The target is AP complex subunit sigma.

Target sequence: MRFMLLFSRQGKLRLQKWFTSMSDREKKKIIRDMTTMVLARQPRSCNFMQWKDLKIVYKRYASLYFCLGVESQENELLALEIIHRYVELLDKYFGNVCELDIIFNFEKAYFILDEFSLNVSVWLMLPALPVGSWLCA

Starting minibinder: MRELYRLFRLIKRLYREGKISDEDFDYFVNLMVDFIDFLEEAGLFDSDDFSELARDFVDFMKRKIAPYLQ

The two are predicted to dock like this:
């Protein structure tokens, strides 16, 4: 995974998480390109795109777009499942999660993503282990 | 910001209670989002005008949601 972005239907960035080191110039270019490309897509378009050497997976939930950039060797269906799981965690915490929950509680939404992404990274690094839930027990 | 957050909590409670539709909930949420984005873009969060603007917006929204209150 390279990044996770949350942005509005108008392209206003609500949350950004960078999993690899990047310059501010690179981050700004990615944000611009992702918001431009994703928002220009037809509603019936598939949830997968290519951008340079990355696979881009996005999904809209109500008024928010969730955009995940992954490496070319990574499974884009797993990336879509990662987005679904994060939305479930937000919904568990906020109840009927909506854009205002993220706006009013940015730090909590970021903290949930930070903890969630750390657990996903551990599972991807340890393929010989069963489902990571028993590691947390 | 506290008055805006209380307004949001009220709207969300009404939605959870089934008193406002999905469409009306989206409408109210989008109005609040647009107002908050306007305040940020205009630099009004730190101005003397913020409290008056927020109060006027909250009063406007309360009139819109008054029919749903029991």
């Amino acid at each position: 995974m390279r990044f996770m972005l949350l942005f509005s239907r108008q392209g206003k960035l609500r949350l950004q998480k960078w999993f690899t080191s990047m310059s501010d110039r690179e981050k700004k270019k990615i944000i611009r390109d992702m918001t431009t490309m994703v928002l220009a897509r037809q509603p019936r378009s598939c949830n997968f795109m290519q951008w340079k050497d990355l696979k881009i997976v996005y999904k809209r939930y109500a008024s928010l777009y969730f955009c995940l950039g992954v490496e070319s060797q990574e499974n884009e269906l797993l990336a879509l499942e990662i987005i679904h799981r994060y939305v479930e965690l937000l919904d568990k915490y906020f109840g009927n999660v909506c854009e205002l929950d993220i706006i009013f509680n940015f730090e909590k939404a970021y903290f949930i993503l930070d903890e969630f992404s750390l657990n996903v990274s551990v599972w991807l690094m340890l393929p010989a282990l069963p489902v990571g839930s028993w590691l947390c027990a | 910001m506290r008055e805006l957050y209380r307004l949001f909590r009220l709207i969300k409670r009404l939605y959870r209670e089934g008193k406002i539709s999905d469409e009306d909930f989206d409408y109210f949420v989008n109005l609040m989002v647009d107002f908050i984005d306007f305040l940020e873009e205009a630099g009004l969060f730190d101005s003397d005008d913020f409290s008056e603007l927020a109060r006027d917006f909250v009063d406007f929204m309360k009139r819109k949601i008054a029919p749903y209150l029991q």

All structures and binding outcomes here are computed predictions, with no measurements behind them.

## Variant 1

Q: Where does R16H/V33L/E40Y stand relative to its parent, the starting design?

A: Far behind in predicted binding. On helix 1, His16 trades arginine's hydrogen bonds to the target's Phe94 and Gly95 backbone for one to Asn96. On helix 2, Leu33 loses target Ile103, and uncharged Tyr40 gives up the salt bridge to target Lys12. Any of these could contribute.

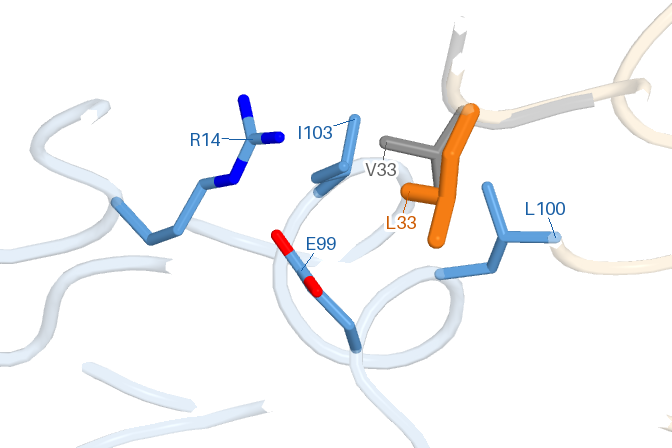
V33L beside target Glu99, Leu100 and Ile103, with the old side chain gray, the new orange and target residues blue. The close-ups each come from a single predicted structure, whose polar contacts are dashed; the text counts only contacts that most of the models share.

## Variant 2

Q: Is E40D/L69E likely to make the binder stickier?

A: Yes, it is predicted to be stickier, and it becomes the parent. The shorter Asp40 keeps the salt bridge to target Lys12, while loop position 69 has no lasting target contact before or after. The contacts do not explain the gain.

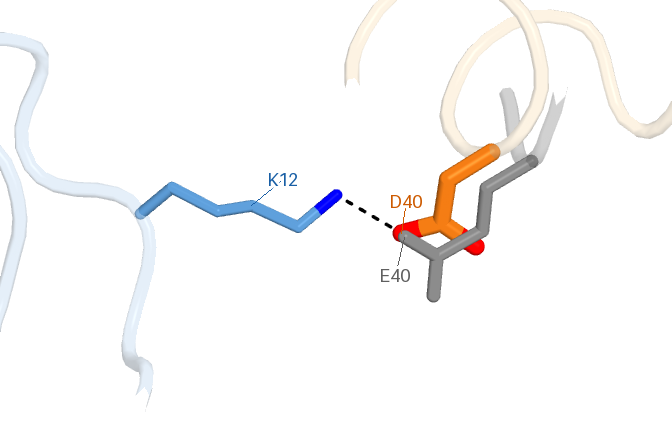
E40D beside target Lys12.

## Variant 3

Q: Does V33A/E41D bring stronger binding?

A: No, predicted binding roughly matches the parent, which stays. Small Ala33 only grazes target Glu99, Leu100 and Ile103, where valine packed, while Asp41 gains a salt bridge to target Lys12. The effects may cancel, or both be small.

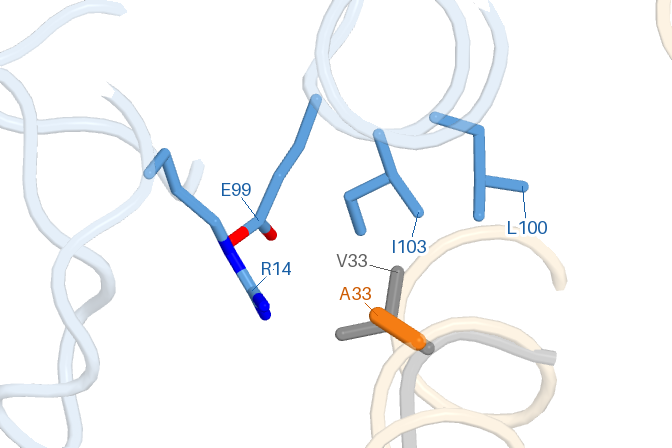
V33A beside target Glu99, Leu100 and Ile103.

## Variant 4

Q: Imagine the parent with Y5L/F8L/D37E/D40E. How would its affinity compare?

A: Predicted affinity is much lower. Leu5 still meets target Phe104, but Leu8 loses the ring's contact with Asp101. Both lengthened acids pair with target Arg14, and Glu37 approaches the like-charged target Glu99. Repulsion and thinner packing may both hurt.

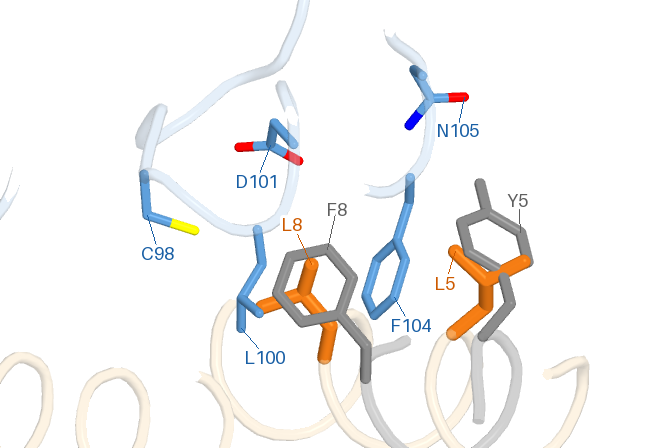
F8L and Y5L near target Cys98, Leu100, Asp101 and Phe104.

## Variant 5

Q: Will the target be bound less tightly after K12H/R16F/I36F?

A: Yes, far less tightly in the prediction. Binder Lys12 pairs with target Asp101 and hydrogen-bonds to the backbone of Phe94, Gly95 and Asn96; of these bonds, the shorter, mostly neutral histidine keeps only that to Asn96. Phe16 cannot make arginine's hydrogen bonds, Phe36 loses target Phe104, and the binder shifts.

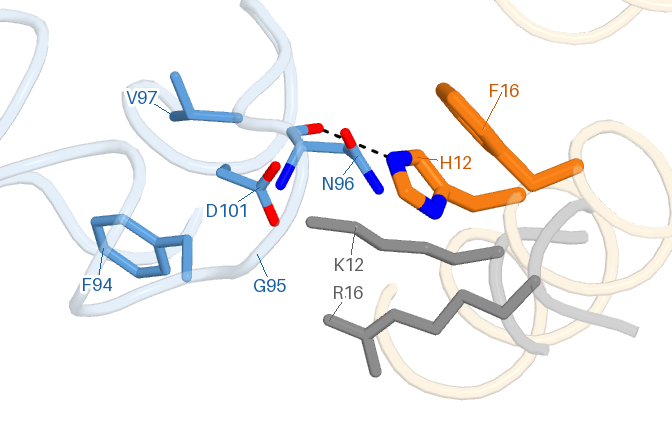
K12H and R16F near target Phe94, Gly95, Asn96 and Asp101.

## Variant 6

Q: Where does Y5F/F8L/K12Y/V29F stand against the parent?

A: Far behind in predicted binding. The model cannot place it reliably, so its contacts are unknown. Losing binder Lys12's charge, or crowding target Cys98 and Leu100 with Phe29, could be responsible.

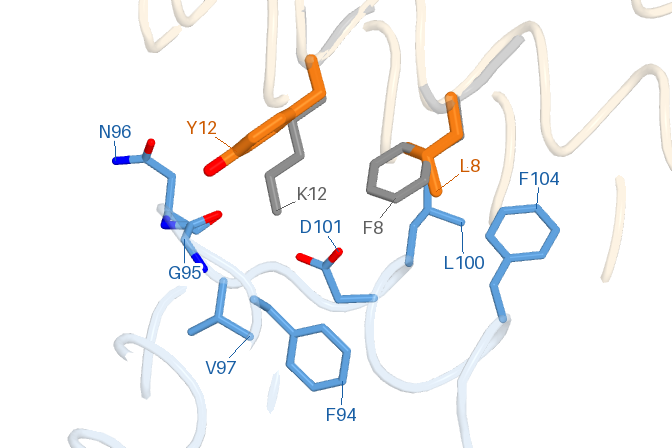
K12Y and F8L overlaid on the parent's pose, near target Asn96, Asp101 and Phe104.

## Variant 7

Q: Is Y5W/K12V/M32Y/I36T likely to make the binder stickier?

A: No, it is predicted to be much less sticky, with no dependable bound arrangement. Valine cannot reproduce binder Lys12's polar bonds, and Tyr32 and Thr36 add hydroxyls where nonpolar side chains met target Phe104. Both are plausible costs.

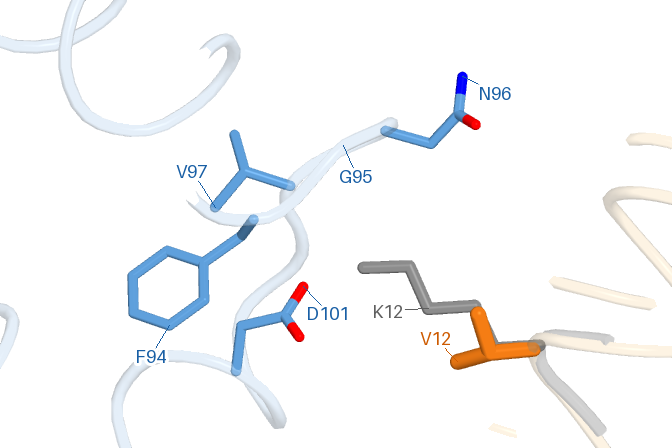
K12V overlaid on the parent's pose, near target Phe94, Gly95, Asn96 and Asp101.

## Variant 8

Q: Does R16Q/D26Q/E41D/A42N bring stronger binding?

A: Yes, predicted binding strengthens, making this the parent. Gln16 hydrogen-bonds to target Asn96 instead of the Phe94 and Gly95 backbone. Asp41 forms a salt bridge with target Lys12, which binder Asp37 now also touches. Gln26 only brushes the target, and Asn42 makes no lasting contact. The added charge pair may help, although E41D brings no net gain in variant 3.

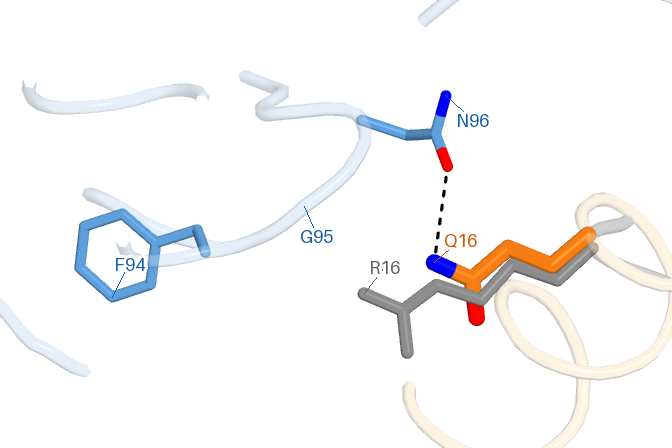
R16Q beside target Phe94, Gly95 and Asn96.

## Variant 9

Q: Suppose only F8I/D22P separates a variant from the parent. How would affinity compare?

A: Predicted affinity is lower. Ile8 retains target Leu100 and Phe104 but misses Cys98 and Asp101, suggesting that the broad ring spans this patch better. Pro22 also loses a contact with target Cys136, so the cause remains open.

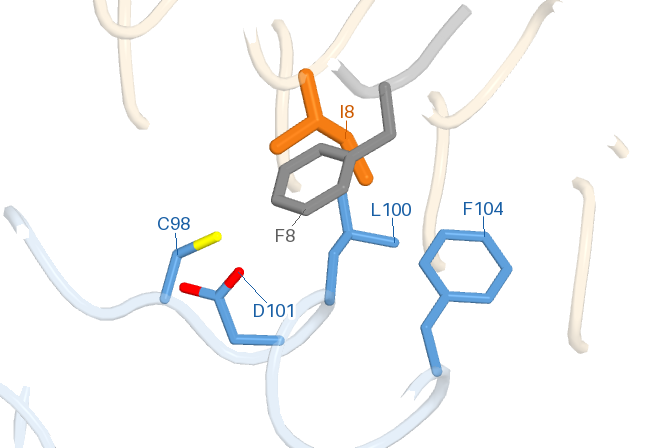
F8I near target Cys98, Leu100, Asp101 and Phe104.

## Variant 10

Q: Will the target be held less tightly after Y15F/V33A/A54V?

A: No, more tightly by prediction, and this becomes the parent. Phe15 still rests against target Asn96, Ala33 surrenders most of valine's packing, and Val54 on helix 3 has no stable target contact. Meanwhile, binder Gln26 hydrogen-bonds to target Ser63, and binder Asn30 and Asp34 engage target Arg9 through packing and a salt bridge, respectively. Alanine might let helix 2 settle closer, but variant 3 also carries it without gaining.

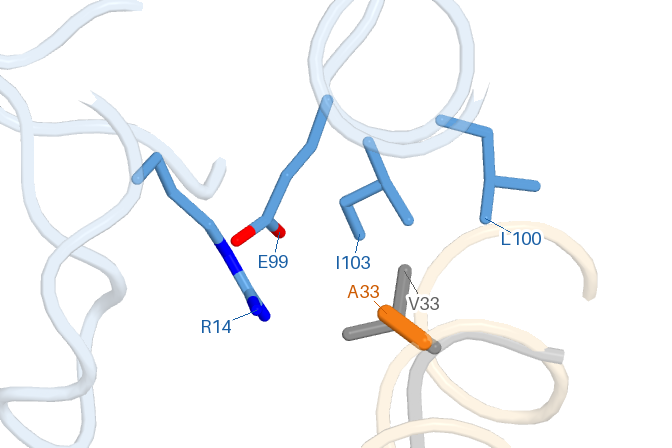
V33A near target Arg14, Glu99, Leu100 and Ile103.

## Variant 11

Q: Where does L4F/F25Y/M32D stand relative to the parent?

A: Far behind in predicted binding, with no trustworthy placement. The original residues lie against target Phe104, Cys98 and Leu100. Asp32 is a likely culprit, since burying a charge on a greasy surface is costly, but it is not tested alone.

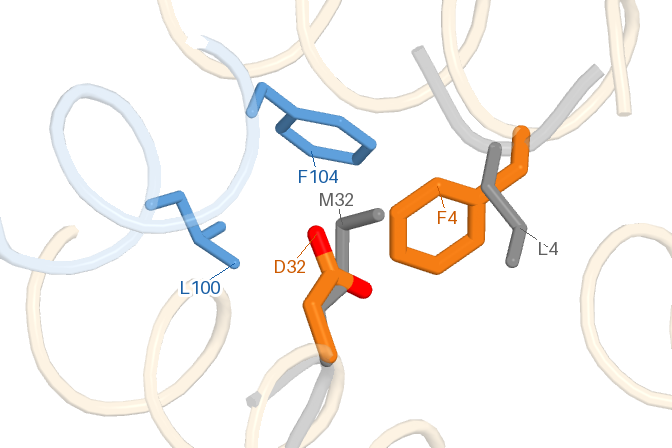
L4F and M32D overlaid on the parent's pose, near target Leu100 and Phe104.

## Variant 12

Q: Should F15V/Q16K/D34I/D37E make the binder stickier?

A: No, it is expected to be far less sticky, and its position is uncertain. Val15 removes the ring beside target Asn96, and Ile34 removes the acid paired with target Arg9. Either may matter, as may Lys16's charge or Glu37's extra length.

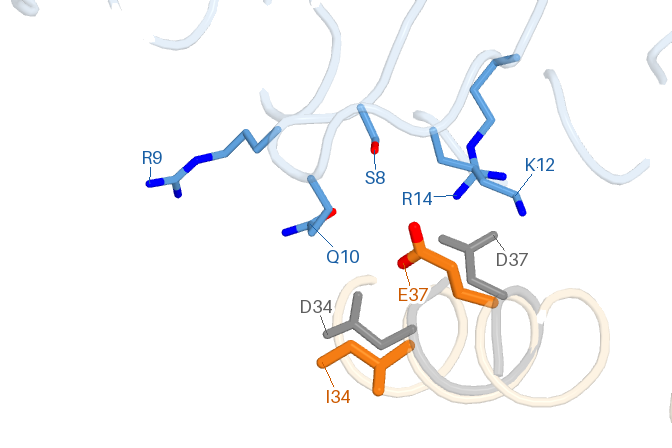
D37E and D34I near target Arg9, Lys12 and Arg14.

## Variant 13

Q: Does F25L/D37H/D41S strengthen binding?

A: No, predicted binding weakens greatly, and no reliable complex emerges. The replacements remove a ring beside target Cys98 and the acids paired with target Arg14 and Lys12. That basic patch probably favors negative partners.

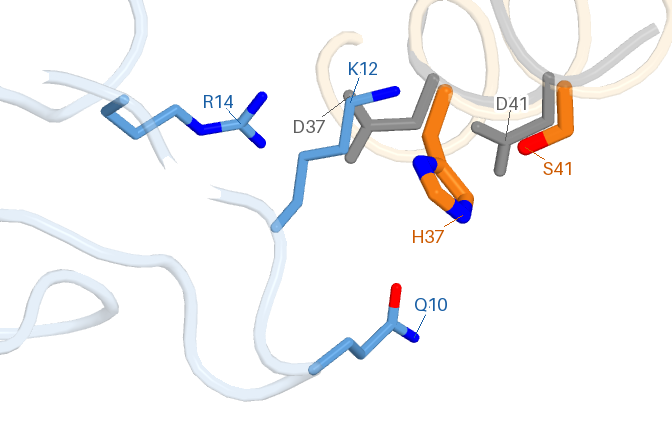
D37H and D41S overlaid on the parent's pose, near target Gln10, Lys12 and Arg14.

## Variant 14

Q: Picture the parent with F8H/D56N/D59R. How would its affinity compare?

A: Computed affinity is lower. His8 hydrogen-bonds to target Asp101 but loses Cys98, and binder Lys12 loses its bond to the target's Phe94 backbone. Positions 56 and 59 lie outside the interface. The new bond apparently fails to repay these losses.

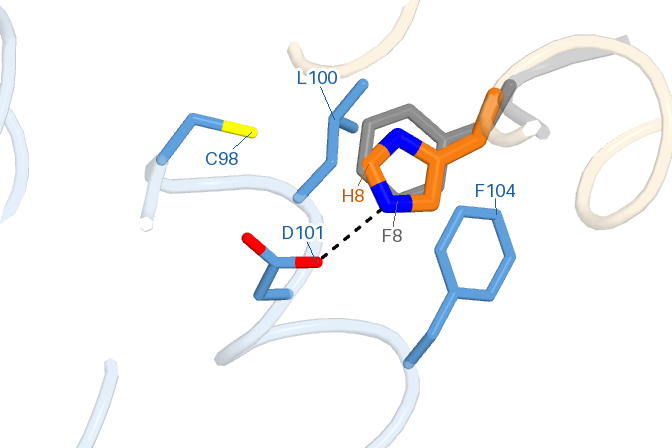
F8H near target Cys98, Leu100, Asp101 and Phe104.

## Variant 15

Q: Will the target be bound less tightly after L31E/S51E/R55A?

A: No, about equally tightly in the model, so the parent stays. None of these positions on helices 2 and 3 holds the target. Binder Asp34 loses its salt bridge to target Arg9, suggesting that this pair is dispensable.

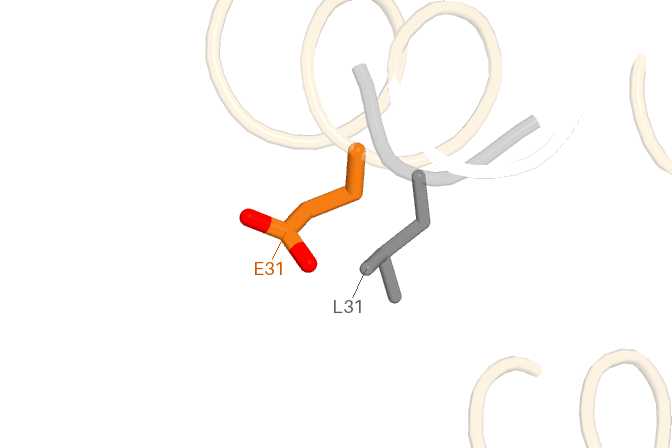
L31E, with no target residue near enough to draw.

## Variant 16

Q: Where does L4I/Y5E/Q16L/F25H stand against the parent?

A: Far behind in predicted binding. Ile4 and Glu5 still touch target Phe104, though an acid probably suits that ring poorly. Leu16 cannot keep glutamine's hydrogen bond to target Asn96, binder Lys12 also releases that residue, and His25 scarcely reaches target Cys98.

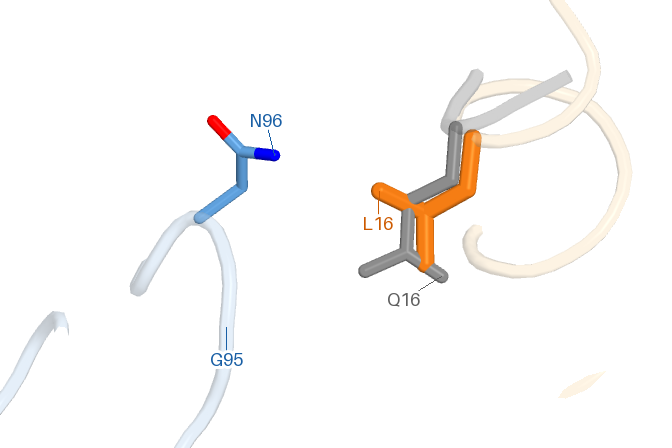
Q16L beside target Gly95 and Asn96.

## Variant 17

Q: Is L4Y/Y5M/F8Y/I36V likely to give a stickier binder?

A: No, a much less sticky one is predicted. Tyr4 and Met5 still meet target Phe104, but Tyr8 leaves it while gaining a hydrogen bond to Asp101. The smaller Val36 loses target Ile103. Lost nonpolar packing may outweigh the polar gain.

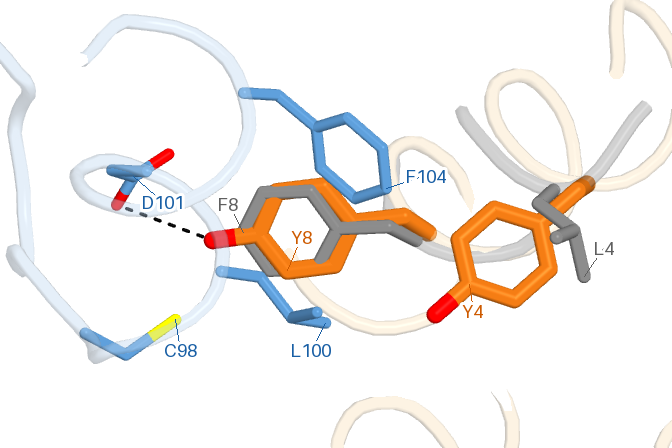
F8Y and L4Y near target Leu100, Asp101 and Phe104, with the parent overlaid on the new pose.

## Variant 18

Q: Does Y5F/F8Y/V29W/D40E bring stronger binding?

A: No, predicted binding weakens sharply, leaving no credible placement. Tryptophan may be too bulky where Val29 meets target Cys98 and Leu100, as phenylalanine may be in variant 6, though both variants also replace binder Tyr5 and Phe8.

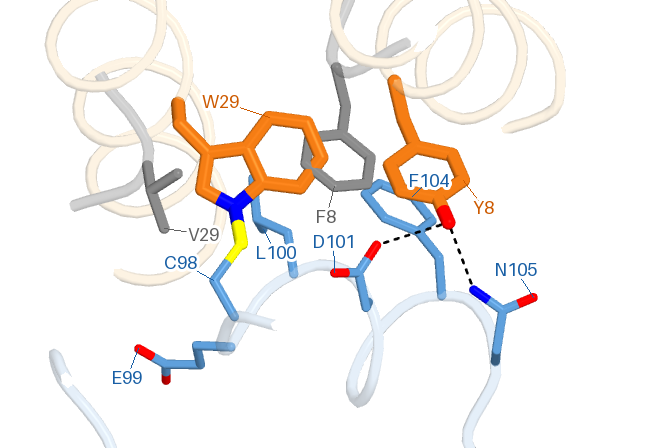
F8Y and V29W near target Cys98, Leu100, Asp101 and Phe104.

## Variant 19

Q: Imagine changing only F8H/F25Y/F50L. How would affinity compare with the parent's?

A: Modelled affinity is lower. His8 again exchanges contact with target Cys98 for a hydrogen bond to Asp101, and binder Lys12 loses target Asn96. Tyr25 keeps target Cys98, while Leu50 is outside the interface. The resemblance to variant 14 points toward His8 without isolating it.

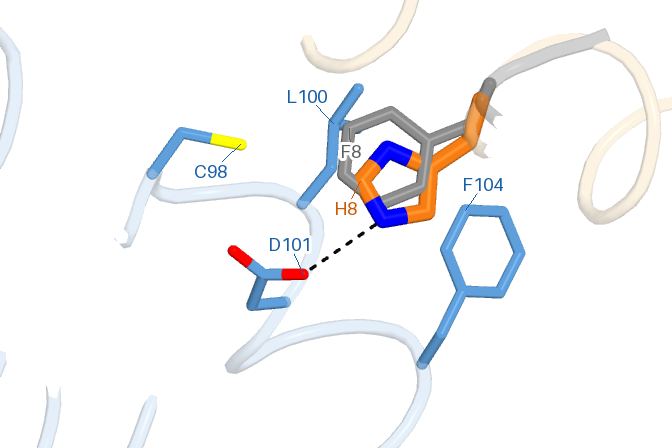
F8H beside target Cys98, Leu100, Asp101 and Phe104.

## The best design

Variant 10 is best overall, with predicted binding far better than the start. It carries Y15F, R16Q, D26Q, V33A, E40D, E41D, A42N, A54V and L69E.

Final sequence: MRELYRLFRLIKRLFQEGKISDEDFQYFVNLMADFIDFLDDNGLFDSDDFSELVRDFVDFMKRKIAPYEQ

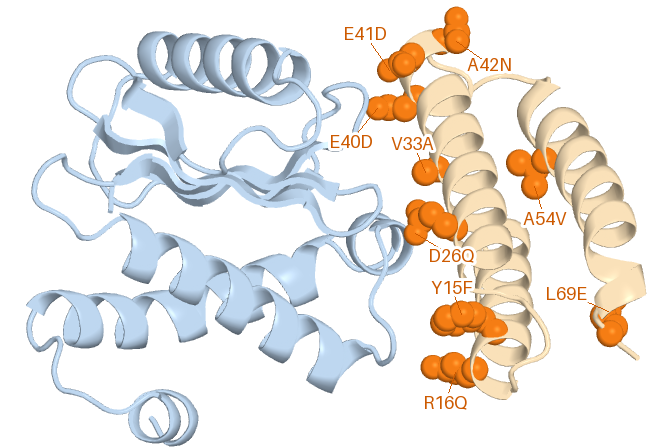
The final complex, with the target pale blue, the binder pale orange and side chains changed from the start as orange spheres.

## What the target wants

The predictions favor nonpolar cover for target Cys98, Leu100, Ile103 and Phe104, supplied by binder Met1, Leu4, Tyr5, Phe8, Phe25, Val29, Met32 and Ile36. On helix 1, they favor keeping Phe8's broad ring and Lys12's long, positive side chain, which reaches target Asp101 and the Phe94–Asn96 backbone. Binder Phe15 and Gln16 add packing and a hydrogen bond at target Asn96. On helix 2, they favor aspartates at 37, 40 and 41, facing target Lys12 and Arg14, and accept alanine at 33.

They disfavor variants that replace binder Phe8 or Lys12, put a large ring at 29, bring charge onto the nonpolar patch, or remove the acids at 37 and 41. Because every variant combines replacements, these single-position preferences remain inferences.